# Nanobody swaps against ribosomal protein L29

Target, 50S ribosomal protein L29 from Parvularculaceae: MTDRANAETVREKIAELSDLRLQALAFRVWRAARSKQKKQRSRAMRLAPLFRAELKSRRLVESPAAE

Starting nanobody, numbered sequentially along the chain: QVQLVESGGGLVQAGDSLRLSCAASGRTFRLYAMGWFRQALGKEREFVAVIGPGDGDTYYTDSVKGRFTISRDNAKNTVYLQMNSLKPEDTAVYYCARLGRFRSPDPGSLGQYDYWGQGTQVTVSS

Structure prediction before any mutation:
Amino acid sequence: MTDRANAETVREKIAELSDLRLQALAFRVWRAARSKQKKQRSRAMRLAPLFRAELKSRRLVESPAAE
Amino acid sequence: QVQLVESGGGLVQAGDSLRLSCAASGRTFRLYAMGWFRQALGKEREFVAVIGPGDGDTYYTDSVKGRFTISRDNAKNTVYLQMNSLKPEDTAVYYCARLGRFRSPDPGSLGQYDYWGQGTQVTVSS
Repeated sequence: MTDRANAETVREKIAELSDLRLQALAFRVWRAARSKQKKQRSRAMRLAPLFRAELKSRRLVESPAAE
Repeated sequence: QVQLVESGGGLVQAGDSLRLSCAASGRTFRLYAMGWFRQALGKEREFVAVIGPGDGDTYYTDSVKGRFTISRDNAKNTVYLQMNSLKPEDTAVYYCARLGRFRSPDPGSLGQYDYWGQGTQVTVSS
């Protein structure tokens, strides 16, 4: 219950972000995945796929297809 | 689709300063992080600096910290690299790039950047 509700709530909050806020927060999450602090790094690893999915749905991240 | 054009390179003496510019096309410039890379003769292209979207945070490779400053002017669709206290080791072709893929947390991973400029040569004589 709580894990499903928490994930759904996070996805909803990400979906409400403007394009600029989405990209800015995605950049911060991306940087945090290299943090020396284990807790920050672990959180970033959990959030990154959610940000990538939203960026992809808005066509703000390039597809993996070759140039 | 997006074009990036670097300028401001040249031949300077060790200890001099130089400012590079990168003009970007398109209406979405401010939404993307922008980076500078450099490639010395016979070497692989390496990360120098990145600036986040909007008036975003900056991040530098260790060898340029305290000497180089990345900045951006979103009204002019331009990103800058101010290079102070230049050394012969800074000699390279400098490229700007747009971070558009987010595939790796390593800012030096070239595959994350979806558009690249053609480069501007910086030569620092001793």

Every structure and binding outcome here is a computed estimate, not a measurement, and would need confirming by experiment.

## Trial 1: arginine 101 to phenylalanine, phenylalanine 102 to alanine

Both swaps sit in the binder's third loop (CDR3). Predicted affinity for the pair: a decline from the running best, which here is the starting design. Before, Arg101 forms a salt bridge with the target's Glu62, while Phe102 nestles among Ala26, Phe27, Trp30 and Leu55. Afterwards Phe101 covers Ala26, Trp30 and Leu55, but Ala102 only brushes Arg52. Alanine is probably too small to fill in for phenylalanine, though the pair can't be separated. The start carries on.

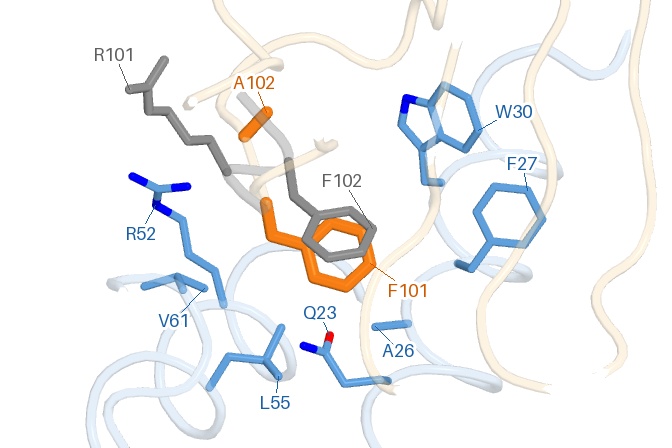
Arginine 101 to phenylalanine and phenylalanine 102 to alanine, with the old side chains gray, the new ones orange and target residues including Trp30, Leu55 and Val61 blue. These views use one predicted model apiece and draw its polar contacts as dashes; the text follows the consensus of the predictions, so the two can differ.

## Trial 2: proline 53 to leucine, phenylalanine 102 to tyrosine

Think of this pair as a large downgrade to predicted binding. In the running best, Pro53, in the second loop (CDR2), rests on the target's Gln23, Ala24 and Phe27, and Phe102 fills its greasy site. With both swaps in, the model can't place the binder reliably, so there are no new contacts to read. Tyrosine's extra hydroxyl may suit that nonpolar site poorly, but leucine 53 could equally be at fault. Neither is kept.

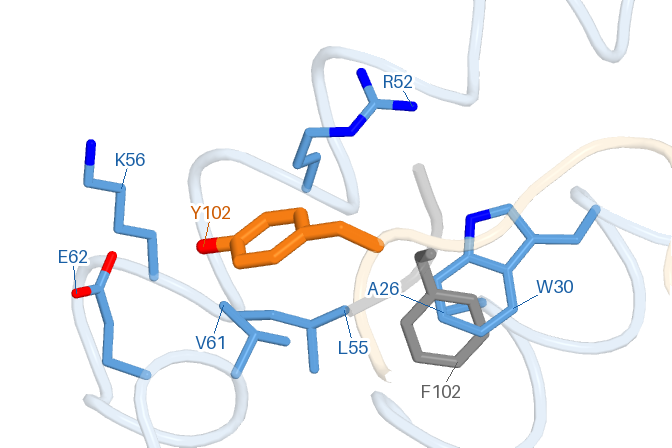
Phenylalanine 102 to tyrosine, drawn with target residues including Ala26, Trp30, Arg52 and Leu55.

## Trial 3: leucine 99 to glycine, arginine 103 to proline

Predicted binding verdict for these two CDR3 swaps: much worse. Leu99 starts out against the target's Phe27 and Trp30; Arg103 lies against Pro64, with its positive charge near that of Arg52. The variant has no dependable placement. Glycine has no side chain to offer those two aromatics, which is a likely part of the loss, but proline 103 came along too. The running best stays put.

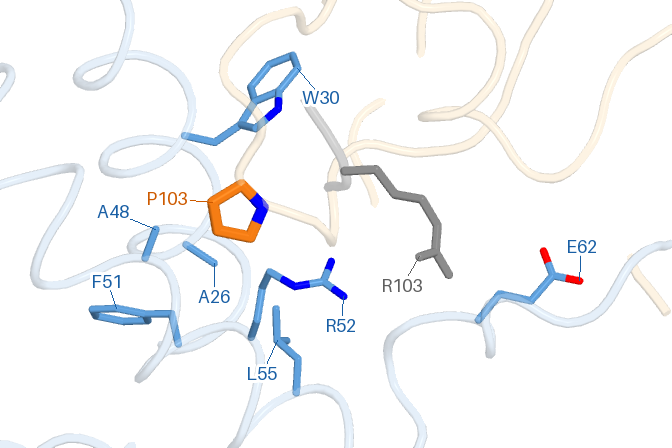
Arginine 103 to proline, the variant laid onto the earlier design's pose, with target residues including Trp30, Arg52 and Leu55.

## Trial 4: arginine 101 to methionine

Built from the running best, this variant is predicted to be the stronger binder. That is a surprise on paper: Arg101 gives up its salt bridge with the target's Glu62, and Met101 makes only light contact with Val61 and Glu62. The listed contacts don't explain the gain. What the trial does show, being a single swap, is that the model doesn't need a positive charge at 101. Met101 is carried forward.

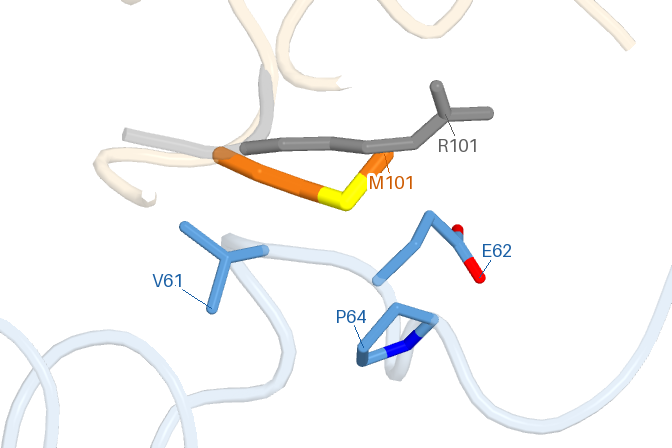
Arginine 101 to methionine, with target residues Val61, Glu62 and Pro64.

## Trial 5: aspartate 57 to tyrosine, phenylalanine 102 to alanine

The pair is predicted to weaken binding severely. In the running best, Asp57 in CDR2 holds salt bridges with the target's Arg28 and Arg31, while Phe102 sits amid Ala26, Phe27, Trp30, Arg52 and Leu55. The variant can't be docked with any confidence. Tyrosine has no negative charge to offer the arginines and alanine leaves little bulk at 102, so either could plausibly hurt. Both are dropped.

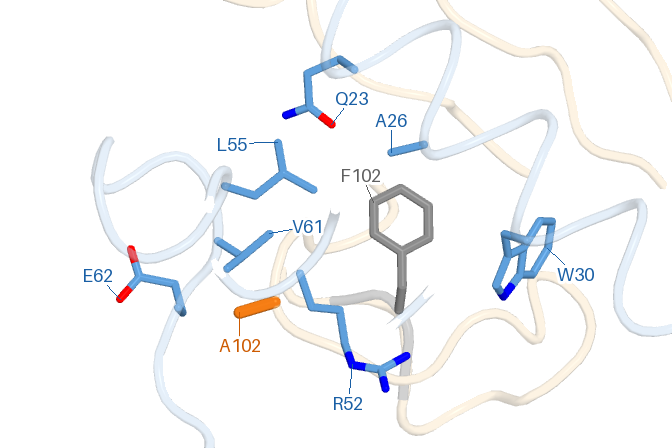
Phenylalanine 102 to alanine, the variant laid onto the earlier design's pose, with target residues including Trp30, Leu55 and Val61.

## Trial 6: arginine 30 to lysine, aspartate 114 to asparagine

Predicted affinity: no real departure from the running best. Residue 30, in the first loop (CDR1), grazes the target's Leu20 as either arginine or lysine, and both are positively charged. In CDR3, Asp114 lies near the like-charged Glu62, and Asn114 hydrogen-bonds to it instead. Elsewhere, though, Asp57 loses its salt bridge with Arg31, and Leu99 its contact with Phe27. Those losses may offset the new bond. Neither swap is carried forward.

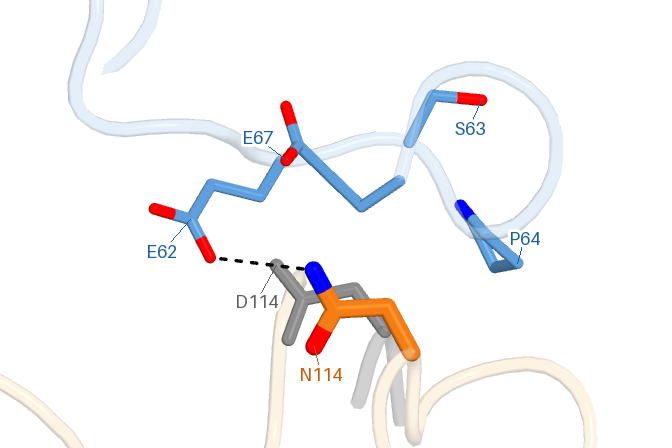
Aspartate 114 to asparagine, with target residues including Glu62, Ser63 and Pro64.

## Trial 7: valine 50 to proline, leucine 99 to proline

Consider this pair a large downgrade to predicted binding. Val50, in CDR2, and Leu99, in CDR3, both rest on the target's Phe27 and Trp30. Pro50 keeps only Phe27, Pro99 holds nothing steadily, and the whole binder shifts. Tyr32 loses its hydrogen bond to the backbone of Leu60, and Asp57 its salt bridge with Arg31. Proline's rigid ring may disturb the loops, but which position matters more is unresolved. The running best is unchanged.

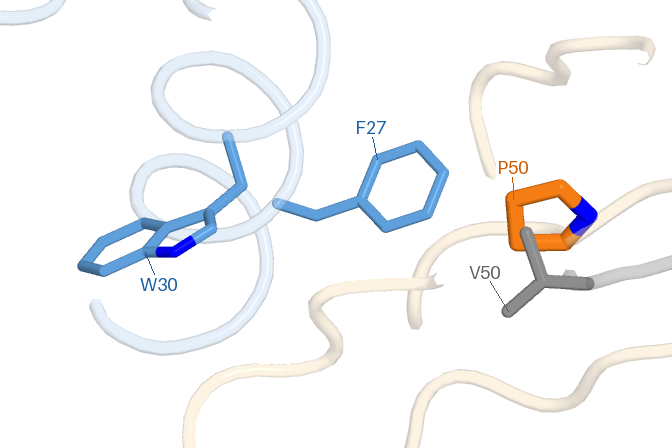
Valine 50 to proline, with target residues Phe27 and Trp30.

## Trial 8: glycine 52 to valine, arginine 103 to asparagine

Predicted binding verdict: worse. Gly52 in CDR2 merely grazes the target's Phe27, whereas Val52 gains real contact with Ala24 and Phe27. Asn103 lightly meets Leu55 and Arg59, where Arg103 had no lasting partner. Yet the binder shifts, and Leu31 leaves Asp19 while Tyr32 loses its bond to Leu60's backbone. Perhaps valine's added bulk pushes the loop out of place, though asparagine 103 may contribute. Both swaps are dropped.

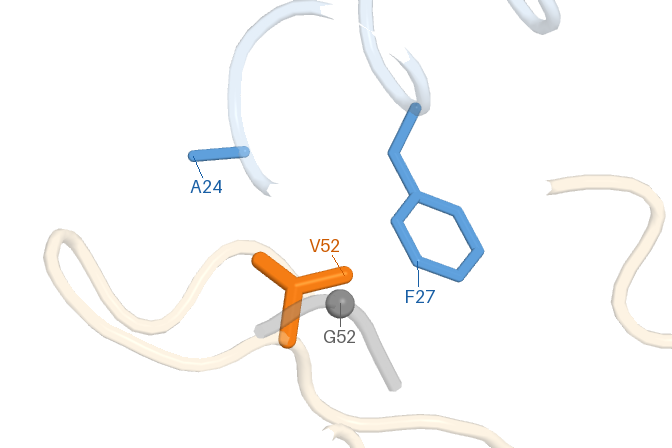
Glycine 52 to valine, with target residues Ala24 and Phe27.

## Trial 9: glycine 54 to leucine, proline 107 to isoleucine

This variant of the running best is predicted to bind more strongly. Gly54 in CDR2 hardly meets the target's Leu20; Leu54 covers both Leu20 and Ala24. In CDR3, Pro107 touches Trp30 and Arg34, while Ile107 lies on Phe27, Trp30 and Arg31 and adds a backbone-to-backbone hydrogen bond with Trp30. Leu99 gives up Phe27 and Trp30 in exchange. More greasy surface against a greasy helix face is the likely benefit, shared between the two. Both are carried forward.

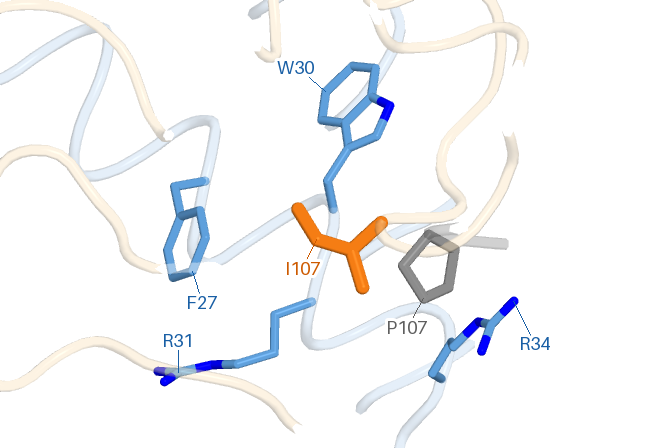
Proline 107 to isoleucine, with target residues Phe27, Trp30, Arg31 and Arg34.

## Trial 10: glycine 100 to arginine

On its own, this CDR3 swap is predicted to weaken binding badly. Gly100 shares a backbone-to-backbone hydrogen bond with the target's Glu62. Arg100 loses it and finds no stable partner, even with an acidic residue in the neighbourhood. Leu31 also leaves Asp19, and Tyr32 leaves Gln23. The simplest inference is that a large side chain doesn't fit where the backbone has to come close. Glycine stays.

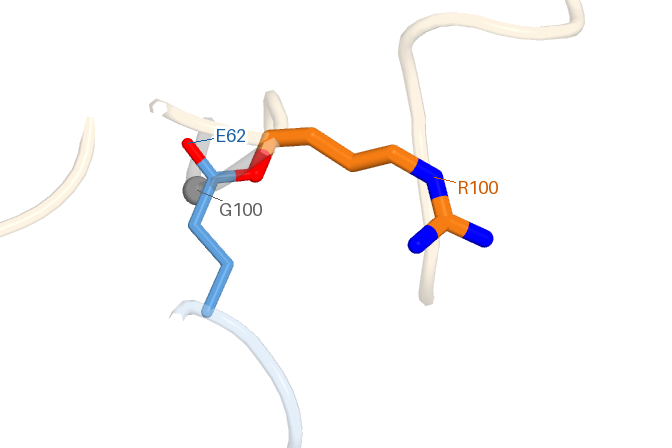
Glycine 100 to arginine, with target residue Glu62.

## Trial 11: methionine 101 to phenylalanine, glutamine 112 to glutamate

Predicted affinity: improved over the running best. Both positions are in CDR3. Met101 rests on the target's Glu62, and Phe101 reaches Pro64 as well. Glu112 keeps what Gln112 had, a hydrogen bond to Trp30 and contact with its ring. Phenylalanine's larger nonpolar surface may account for some of the gain, but the glutamate arrived with it, so the credit can't be divided. Both go forward.

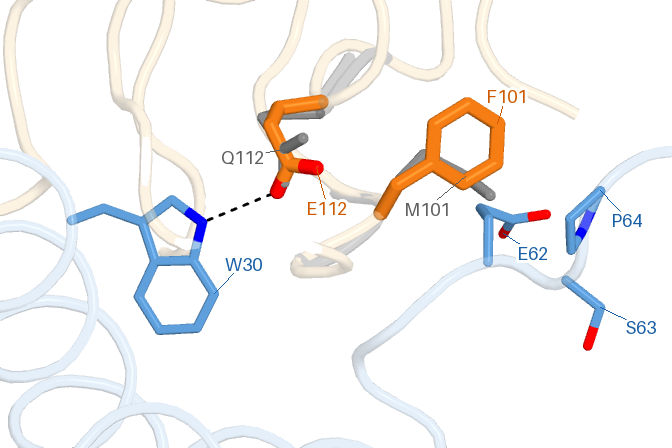
Methionine 101 to phenylalanine and glutamine 112 to glutamate, with target residues Trp30, Glu62, Ser63 and Pro64.

## Trial 12: isoleucine 107 to glutamine, tyrosine 115 to phenylalanine

Think of this CDR3 pair as a steep downgrade to predicted binding. Ile107 lies against the target's Phe27, Trp30, Arg31 and Arg34 and bonds to Trp30 through its backbone. Gln107 keeps none of that, only a backbone hydrogen bond to Arg34. Phe115 still covers Glu62, just as Tyr115 did. A polar side chain probably suits the Phe27 and Trp30 surface badly, though the second swap isn't cleared. Neither is kept.

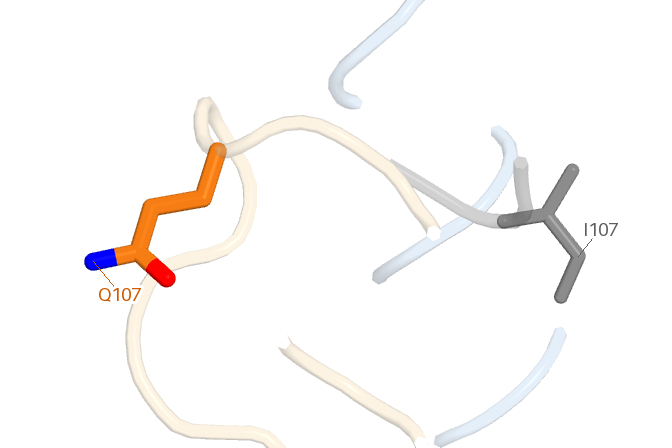
Isoleucine 107 to glutamine, the old binder laid onto the new pose, with no target residue close enough to be drawn.

## Trial 13: arginine 103 to tyrosine, glycine 108 to asparagine

Predicted binding verdict for this CDR3 pair: far worse. The swapped residues themselves change little, since Tyr103 still grazes the target's Trp30 and Arg52, and Asn108 still grazes Arg34. The damage shows up elsewhere: Arg98 loses its salt bridge with Glu62, and Gly100 its backbone bond to the same residue. The larger side chains may unsettle the loop, but the contacts don't say which one does. The running best holds.

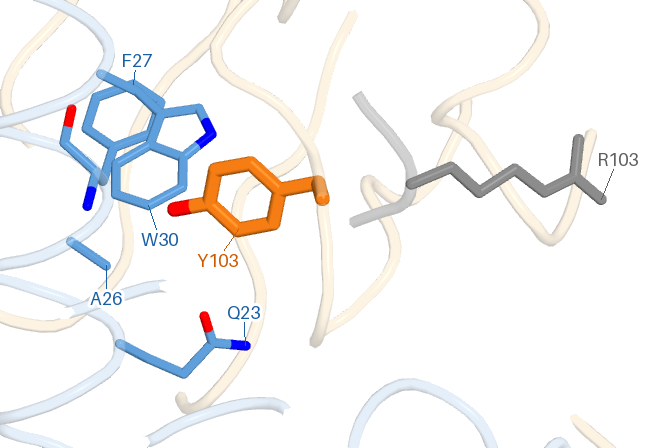
Arginine 103 to tyrosine, the old binder laid onto the new pose, with target residues Gln23, Ala26, Phe27 and Trp30.

## Trial 14: proline 53 to tryptophan

Compared with the running best it was built from, this variant is predicted to be a far weaker binder. Locally it looks attractive: Pro53 meets the target's Gln23 and Ala24, and Trp53 covers those plus Leu20 and Phe27. But Leu31 loses Asp19, and Tyr32 loses both Gln23 and its hydrogen bond to Leu60's backbone. Tryptophan's bulk probably crowds CDR1 off its contacts. Proline stays.

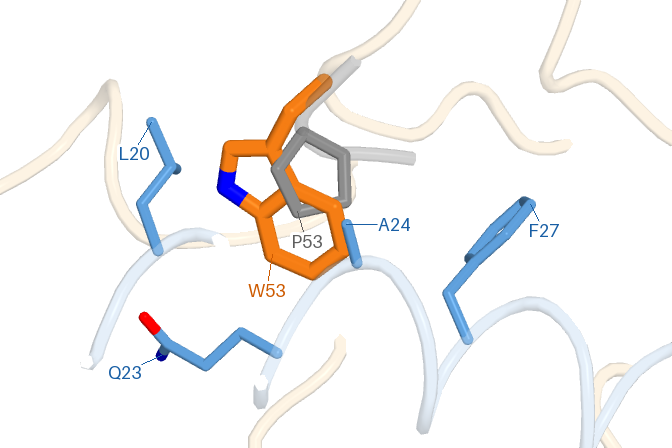
Proline 53 to tryptophan, with target residues Leu20, Gln23, Ala24 and Phe27.

## Trial 15: glycine 52 to tyrosine

This CDR2 swap is predicted to weaken binding heavily. Gly52 passes close to the target's Phe27 with little contact of its own. With Tyr52 the model finds no trustworthy placement, so there is no new contact to interpret. The likely problem is size: a big aromatic ring where only a hydrogen sat before. Glycine is retained.

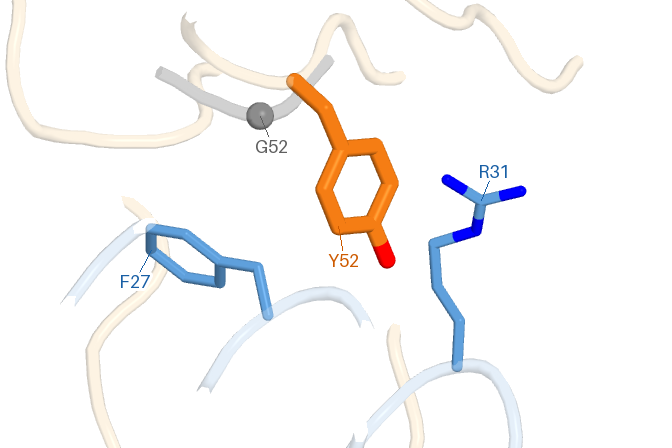
Glycine 52 to tyrosine, with target residues Phe27 and Arg31.

## Trial 16: glutamate 112 to asparagine

Predicted affinity: a decline from the running best. Glu112 in CDR3 hydrogen-bonds to the target's Trp30 and lies against it; Asn112 only skims it. Nearby, Phe102 leaves Gln23, and Pro105 leaves Trp30 and Ala33. Asparagine's shorter side chain probably can't keep hold of Trp30. Glutamate stays.

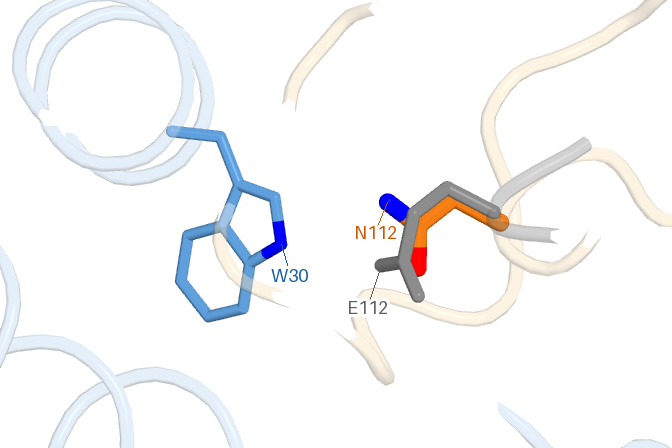
Glutamate 112 to asparagine, with target residue Trp30.

## The overall best

The best design is the one from trial 11, predicted to be far stronger than the start. It carries leucine 54, phenylalanine 101, isoleucine 107 and glutamate 112.

Final nanobody: QVQLVESGGGLVQAGDSLRLSCAASGRTFRLYAMGWFRQALGKEREFVAVIGPLDGDTYYTDSVKGRFTISRDNAKNTVYLQMNSLKPEDTAVYYCARLGFFRSPDIGSLGEYDYWGQGTQVTVSS

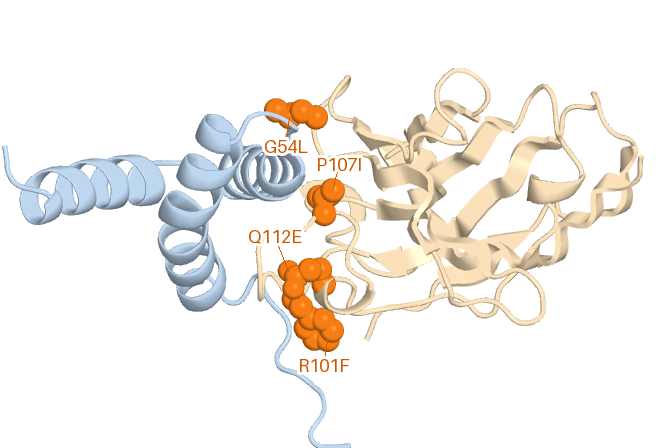
The whole final complex, target pale blue and binder pale orange, with the side chains that differ from the start as orange spheres.

## What this target wants from a binder

The predictions favor a nonpolar CDR3 centred on the target's Phe27 and Trp30. Position 102 looks best as phenylalanine: alanine and tyrosine both lose there, though always alongside another swap. Position 107 favors isoleucine, with glutamine losing in a pair. Leucine is the safer choice at 99, and position 101 does well with methionine, possibly better with phenylalanine. At 112, glutamate beats asparagine, while its edge over glutamine is unproven.

In CDR2, leucine 54 arrives with a winning pair, and aspartate 57 suits the target's Arg28 and Arg31. Keep positions 52 and 100 as glycine and 53 as proline; large side chains there cost a lot in single swaps, even when tryptophan 53 adds contact. Arginine 103 is best left alone, since every replacement lost, though each had company. Above all, avoid bulk or proline that disturbs the loops' fit, and don't judge a swap by its local contacts alone.